The target is a transcriptional regulator.

Target sequence: MKLIVAVVQDKDVPKLMEEIVKAGFSATKLASTGGFLREGNSTFLIGVEEDQVERVLDVIKKTCRSREQLVTPVTPVGPGESYVPYPIGVIVGGATVFILNVDRFIKI

Starting binder sequence: SPPLTKTEKDAIVDAVVIAVEMGPPIGRELIRKAINLAKDDAELLQEMKRTLQALLADAKKKGDKKRYKFTQELLKMVNAQIAANQ

Predicted starting complex, target first:
């Protein structure tokens, strides 16, 4: 059995959760750890059998891939000011994934 | 290997925090993987060290002896990699 630890950007969280559940897997989002985790990222724990690891990785890759998005910057508005008139490209997405072994105990 | 991105570096530092939270044996395996990703990045290893030092101080403040001892173990592993790179 494998434990997948996926660190993803917050903007990908809703779609990632949707796609993981749709694929038939369960994921747990890690609770806050006393403010030591960086803002803007979320961590998912996904327990799967070894033969399902590649399927989960494919979901993460498709949902959280690094890509350029066009965004219109929002600037502070003062009297007589307007926002930036054109969009700019920014890089969004990406995931960092750790795959860990989970042993099973059978006693008595 | 390609240089680590800021997003990757941030996630590796978060993996240090997650490793402490999960405890042994899972946390030990996680920190080994994080160290291996960071092994060629001296500044990142120093940031991992500083993060573990902060977690160690927090565990001491809270009287959490198990977390304190485990955090010390992880800090020794990061320090060993820093020393090996010198």
């Amino acid at each position: 059995m494998k434990l997948i630890v996926a660190v993803v950007q917050d903007k990908d969280v809703p779609k990632l959760m949707e796609e993981i559940v749709k694929a038939g897997f369960s994921a747990t989002k890690l609770a806050s750890t006393g403010g030591f985790l960086r803002e803007g990222n979320s961590t998912f724990l996904i327990g799967v059998e070894e033969d399902q690891v590649e399927r989960v990785l494919d979901v993460i890759k498709k949902t959280c891939r690094s890509r350029e998005q066009l965004v219109t910057p929002v600037t502070p508005v003062g009297p007589g000011e307007s926002y930036v008139p054109y969009p700019i490209g920014v890089i969004v997405g990406g995931a960092t994934v750790f795959i860990l072994n989970v042993d099973r105990f059978i006693k008595i | 290997s390609p240089p680590l991105t800021k997003t990757e570096k941030d996630a590796i530092v978060d993996a240090v925090v997650i490793a402490v939270e999960m405890g042994p044996p899972i946390g030990r395996e996680l920190i080994r993987k994080a160290i291996n990703l960071a092994k060629d990045d001296a500044e990142l290893l120093q940031e991992m060290k500083r993060t573990l030092q902060a977690l160690l101080a927090d565990a001491k403040k809270k009287g959490d002896k198990k977390r304190y001892k485990f955090t010390q173990e992880l800090l020794k592993m990061v320090n060993a990699q820093i020393a090996a790179n010198q």

All structures and outcomes described here are computed predictions, and none has been measured experimentally.

The starting binder serves as the reference until a variant outranks it. The first trial makes the replacements V17T/M22Q/E29L. In helix 1, V17 lies against target T33, F36 and L37, and M22 grazes target L3. In helix 2, E29 contacts target L100 and hydrogen-bonds to the backbone of target N101. The variant ranks worse. It cannot be placed reliably on the target, so contacts do not reveal which replacement is responsible.

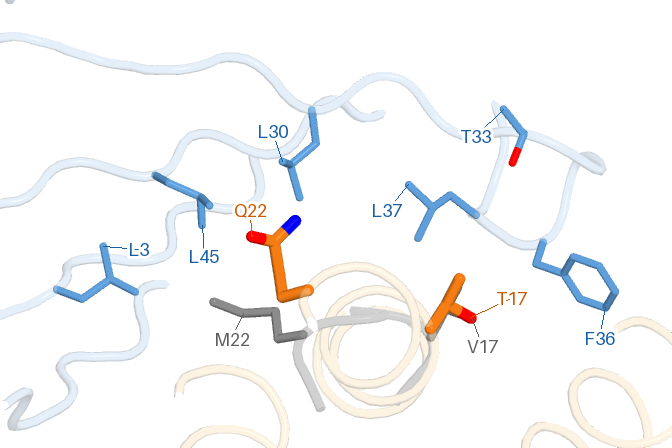
Binder replacements V17T and M22Q near target L3, T33, F36 and L37, with old side chains gray, new ones orange and target residues blue. These views use one predicted model apiece and draw its polar contacts as dashes; a bond that most other predictions lack is treated as absent in the text.

The second trial tests E29V alone, changing the glutamate that meets target L100 and N101. This ranks worse than the reference. Valine still touches target L100 but loses the hydrogen bond, which its side chain cannot form, and this may explain the decline. Elsewhere, binder M22 gains contact with target L45, while binder K33 leaves target F98.

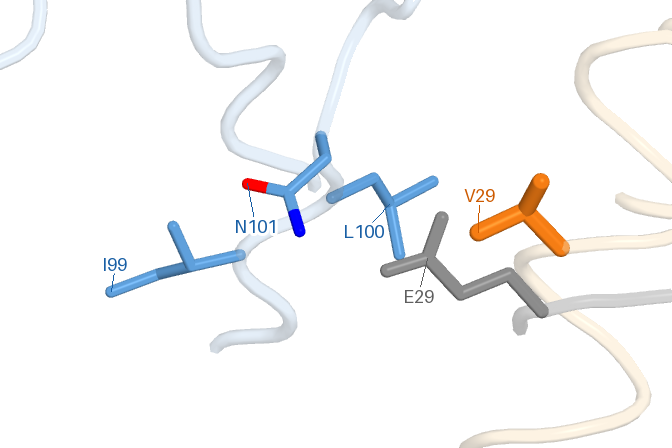
Binder replacement E29V beside target I99, L100 and N101.

The third trial, A11Q, lengthens a small helix 1 residue resting on target V7 and T96. The design ranks better and becomes the reference. Glutamine keeps both contacts, reaches target A95, and hydrogen-bonds to the target backbone at V7, G94 and T96, as well as to the N41 and T96 side chains. Its amide can both donate and accept hydrogen bonds, which probably suits this cluster of polar groups.

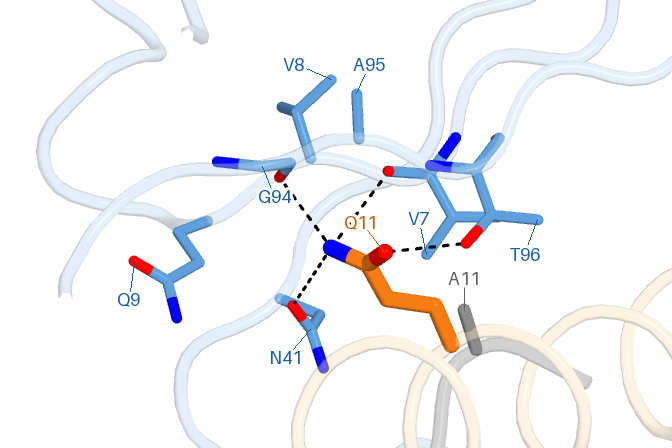
Binder replacement A11Q among target V7, N41, G94, A95 and T96.

In the fourth trial, E29F puts an aromatic ring in place of the glutamate touching target L100 and bonding to the N101 backbone. The result ranks far worse. Phenylalanine lies against target I99 and L100 without the hydrogen bond, and target L100 gains binder I26 as a neighbor but loses binder K33. As with valine, nonpolar contact seems a poor substitute for a polar tip here.

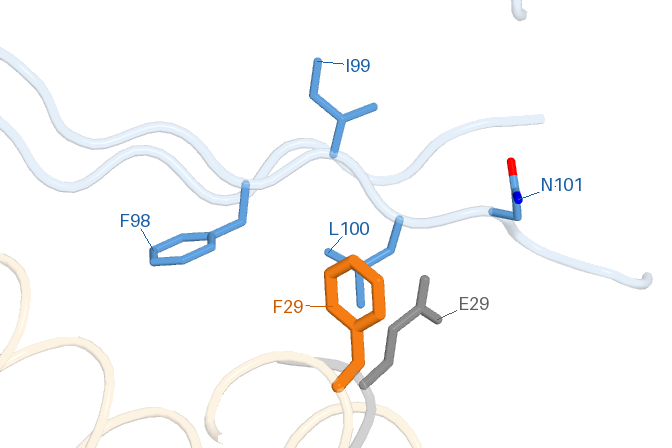
Binder replacement E29F alongside target F98, I99, L100 and N101.

The fifth trial combines Q11H/M22I/D58W. Q11 holds its hydrogen-bond network, M22 brushes target L3 and L45, and D58 in helix 3 contacts target F36. The combination ranks far worse. Histidine keeps the bonds to target T96 but loses those to V7, G94 and N41. Binder I22 only skims target L45, while W58 spreads over target T33, G34 and F36. Despite new contacts from binder D14, I18 and E21, the reduced network at position 11 plausibly dominates, although its effect is not isolated.

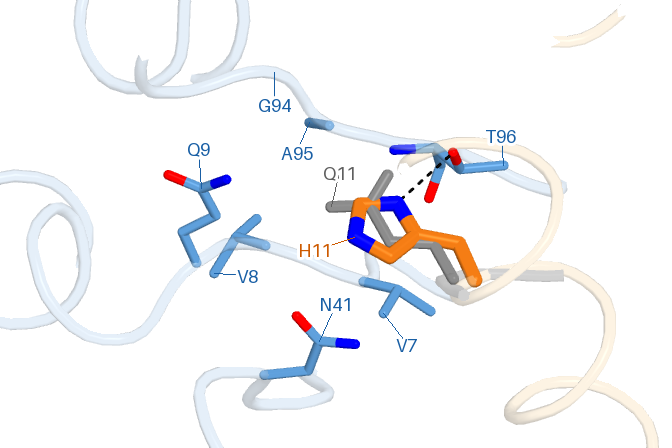
Binder replacement Q11H with target V7, N41, G94 and T96.

The sixth trial is V13I/K33G. V13 in helix 1 touches target R38, and K33 in helix 2 lies across target F98 and L100. The pair ranks better, and both replacements are carried forward. Isoleucine stays on target R38, whereas glycine makes only marginal contact with target I88, G89 and F98. Binder I18 gains target L37, and E29 loses its bond to target N101, so that bond is not indispensable. Removing the long lysine may let the helices settle more comfortably, but either replacement could account for the gain.

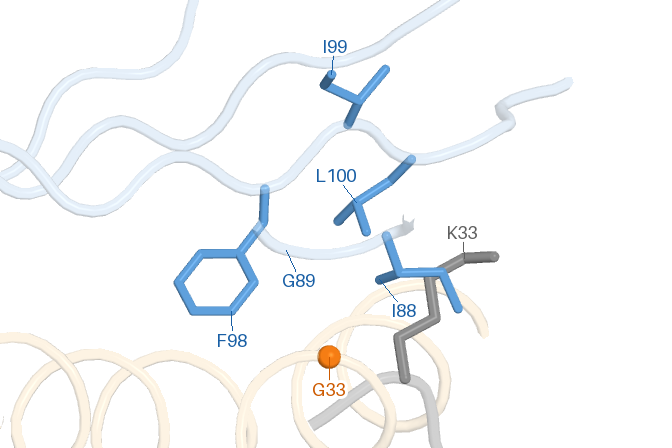
Binder replacement K33G near target I88, G89, F98 and L100.

The seventh trial, V17A/L37Y, alters a valine lying against target F36 and L37 and a helix 2 leucine lying against target G89 and F98. It ranks worse than the reference. Alanine retains only target F36, while tyrosine contacts target T96 and F98 and bonds to the V97 backbone. Lost nonpolar contact at position 17 may outweigh the new bond, or the tyrosine may itself fit less well.

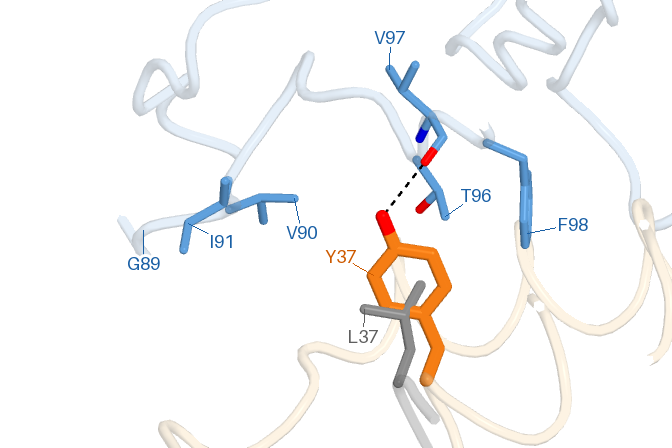
Binder replacement L37Y beside target G89, T96, V97 and F98.

The eighth trial makes E8S/D14V/L37D. In helix 1, E8 contacts target I91, and D14 rests on target L37 and R38 while bonding to the R38 backbone. Binder L37 covers target G89 and F98. Together the replacements rank worse. Serine only grazes target T96, valine contacts target V7 and R38 without the bond, and aspartate scarcely reaches target T96 and F98. Binder I18 also leaves target L37. The missing bond and a charge beside an aromatic ring are both plausible costs.

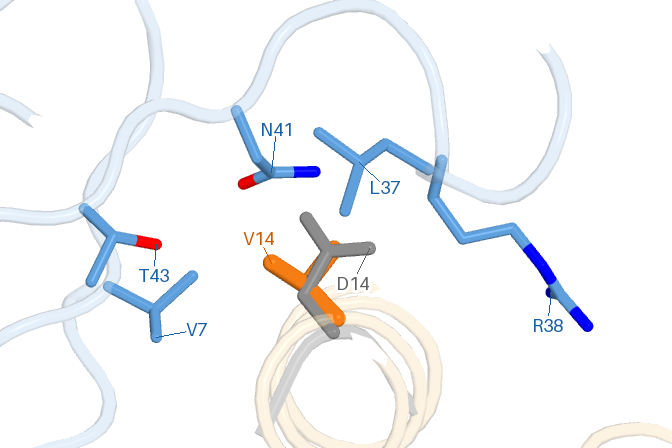
Binder replacement D14V near target V7, L37 and R38.

The ninth trial introduces T5Q/I13Q/D14I. T5 lies in a loop with no consistent target partner, I13 touches target R38, and D14 engages target L37 and R38. This variant also ranks worse. Binder Q5 brushes target Q69, Q13 has no stable contact, and I14 meets target V7, L37 and N41 but not R38. Binder I18, M22 and D58 lose contacts too. As with D14V, the lost backbone bond is a candidate cause, though neither trial separates it from other changes.

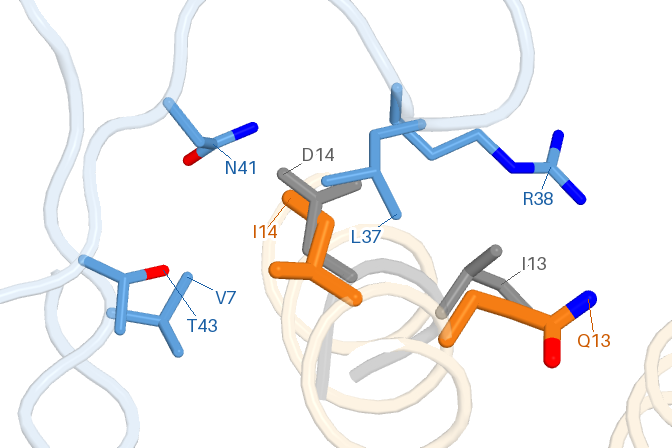
Binder replacements D14I and I13Q with target V7, L37, R38 and N41.

The tenth trial tests D14N/M22L/E29Q. D14 bonds to the target R38 backbone, M22 contacts target L45, and E29 now only skims target I88 and L100. The design ranks better and takes over as the reference. Asparagine preserves the contacts and bond of aspartate, and leucine stays on target L45. Glutamine lies against target L100 and N101 and restores the N101 backbone bond. That bond may contribute, as may the removal of negative charge, but the replacements cannot be credited separately.

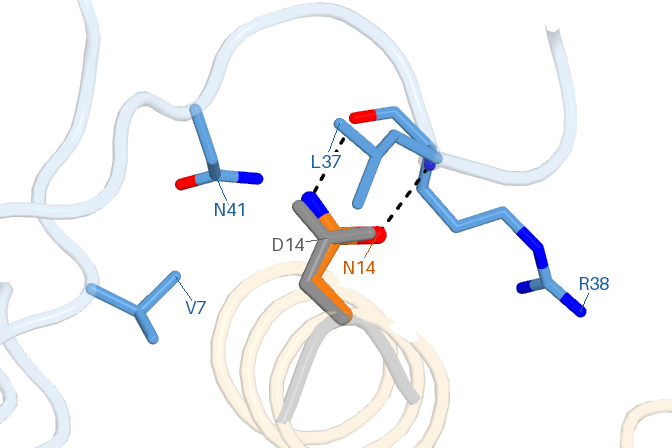
Binder replacement D14N beside target L37, R38 and N41.

The eleventh trial, A42P, changes a helix 3 residue with no lasting target contact. The ranking is essentially unchanged, and the reference is retained. Proline likewise stays clear of the target, which probably explains the indifference.

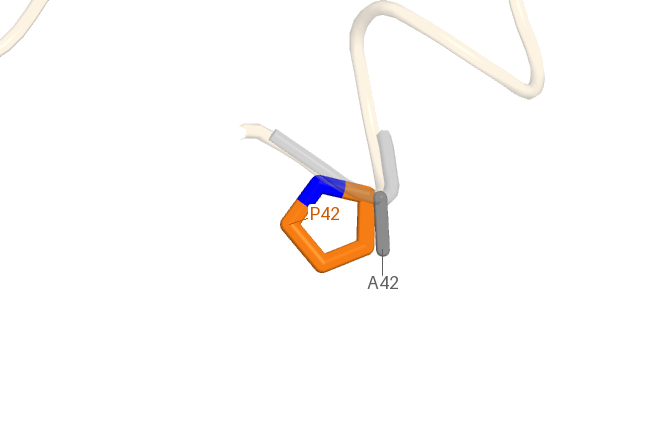
Binder replacement A42P, with no target residue near enough to show.

The twelfth trial pairs E21L/A34K. E21 in helix 1 touches target T33, and A34 in helix 2 sits against target F98. The pair ranks far worse, and no dependable binding arrangement is predicted. A long, charged lysine may not fit where alanine meets the aromatic ring, but there are no contacts to confirm this or to exclude E21L.

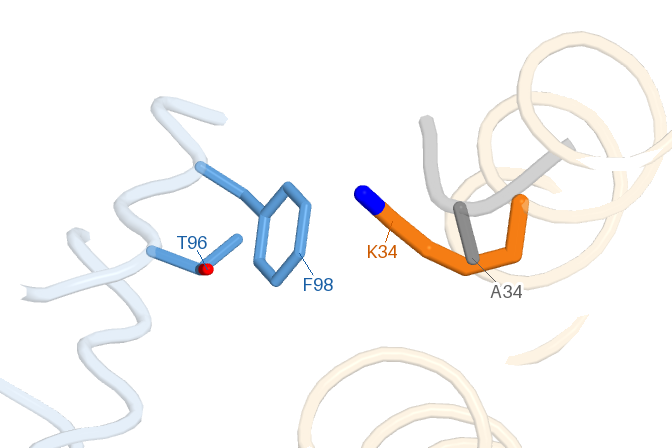
Binder replacement A34K near target T96 and F98.

The thirteenth trial is D10W/I18L/L30W. In helix 1, D10 forms a salt bridge with target R38, and I18 contacts target L30, L37 and T43. Binder L30, in helix 2, rests on target V5 and F98. This design ranks far worse, and its position on the target is uncertain. Loss of the salt bridge, crowding by tryptophan and altered branching at position 18 are all possible reasons.

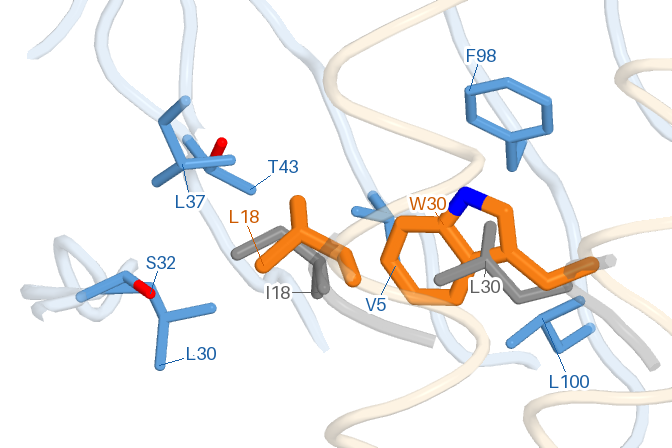
Binder replacements L30W and I18L among target V5, L30, L37, T43 and F98.

In the fourteenth trial, Q11L/E21T replaces the hydrogen-bonding glutamine beside target V7 and T96 and the glutamate on target T33. The outcome is a far worse ranking. Leucine touches target V7, N41, A95 and T96 but makes none of the hydrogen bonds, while threonine keeps target T33. Binder I26 and A54 lose target V102 and F36, respectively. Although E21T may contribute, the alanine, histidine and leucine variants together suggest that position 11 depends on glutamine's bonding pattern more than on filling space.

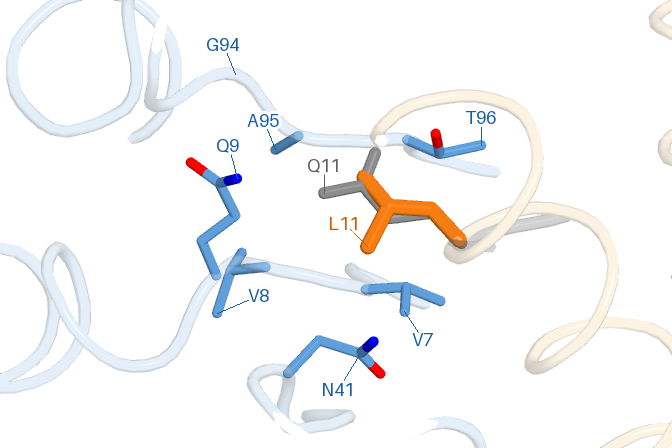
Binder replacement Q11L with target V7, N41, A95 and T96.

The fifteenth trial, E8R/E47Q, changes the glutamate on target I91 and a helix 3 glutamate that forms a salt bridge with target R38. It ranks about level with the reference and is not carried forward. Arginine keeps target I91 and bonds to the G93 backbone, and binder T5 and T7 gain bonds to target E68. Binder Q47 only brushes target R38, so the new bonds may offset the lost salt bridge.

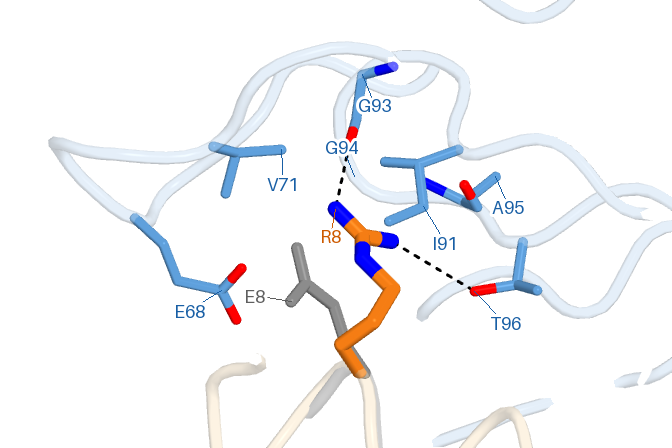
Binder replacement E8R near target E68, I91 and G93.

The sixteenth trial makes L30S, at the binder leucine resting on target V5 and F98. The variant ranks worse. Serine makes only glancing contact with target F98 and L100, and is probably too small and polar to cover this hydrophobic strand surface.

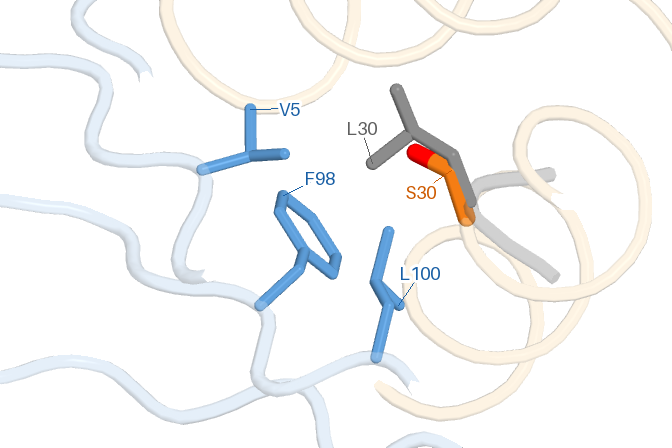
Binder replacement L30S beside target V5, F98 and L100.

The best design overall is that of the tenth trial, which carries A11Q/V13I/D14N/M22L/E29Q/K33G. It ranks far better than the start, and its interface is predicted with confidence.

Final binder sequence: SPPLTKTEKDQIINAVVIAVELGPPIGRQLIRGAINLAKDDAELLQEMKRTLQALLADAKKKGDKKRYKFTQELLKMVNAQIAANQ

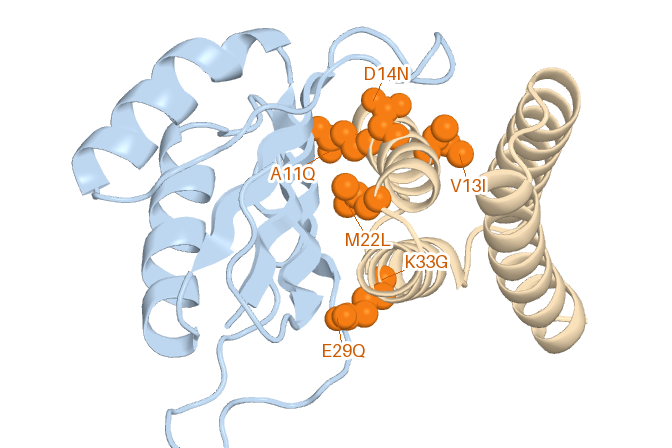
The final complex, with the target pale blue, the binder pale orange and side chains that differ from the start as orange spheres.

The predictions favor a binder that combines hydrophobic contact with polar side chains reaching the target backbone. Glutamine at position 11, bonding to target V7, N41, G94 and T96, has the clearest support. The better designs also place asparagine or aspartate at 14 against target R38, and glutamine or glutamate at 29 near target N101. Leucine is favored over serine at 30, on target V5 and F98. Less directly, the combined replacements support keeping binder V17 and I18 against target L37, binder A34 and L37 against target F98, and binder D10 paired with target R38. The predictions disfavor hydrophobic replacements at 29 and, with the caution due to combined changes, histidine or leucine at 11, branched nonpolar residues at 14, and bulky or charged residues at 30, 34 and 37.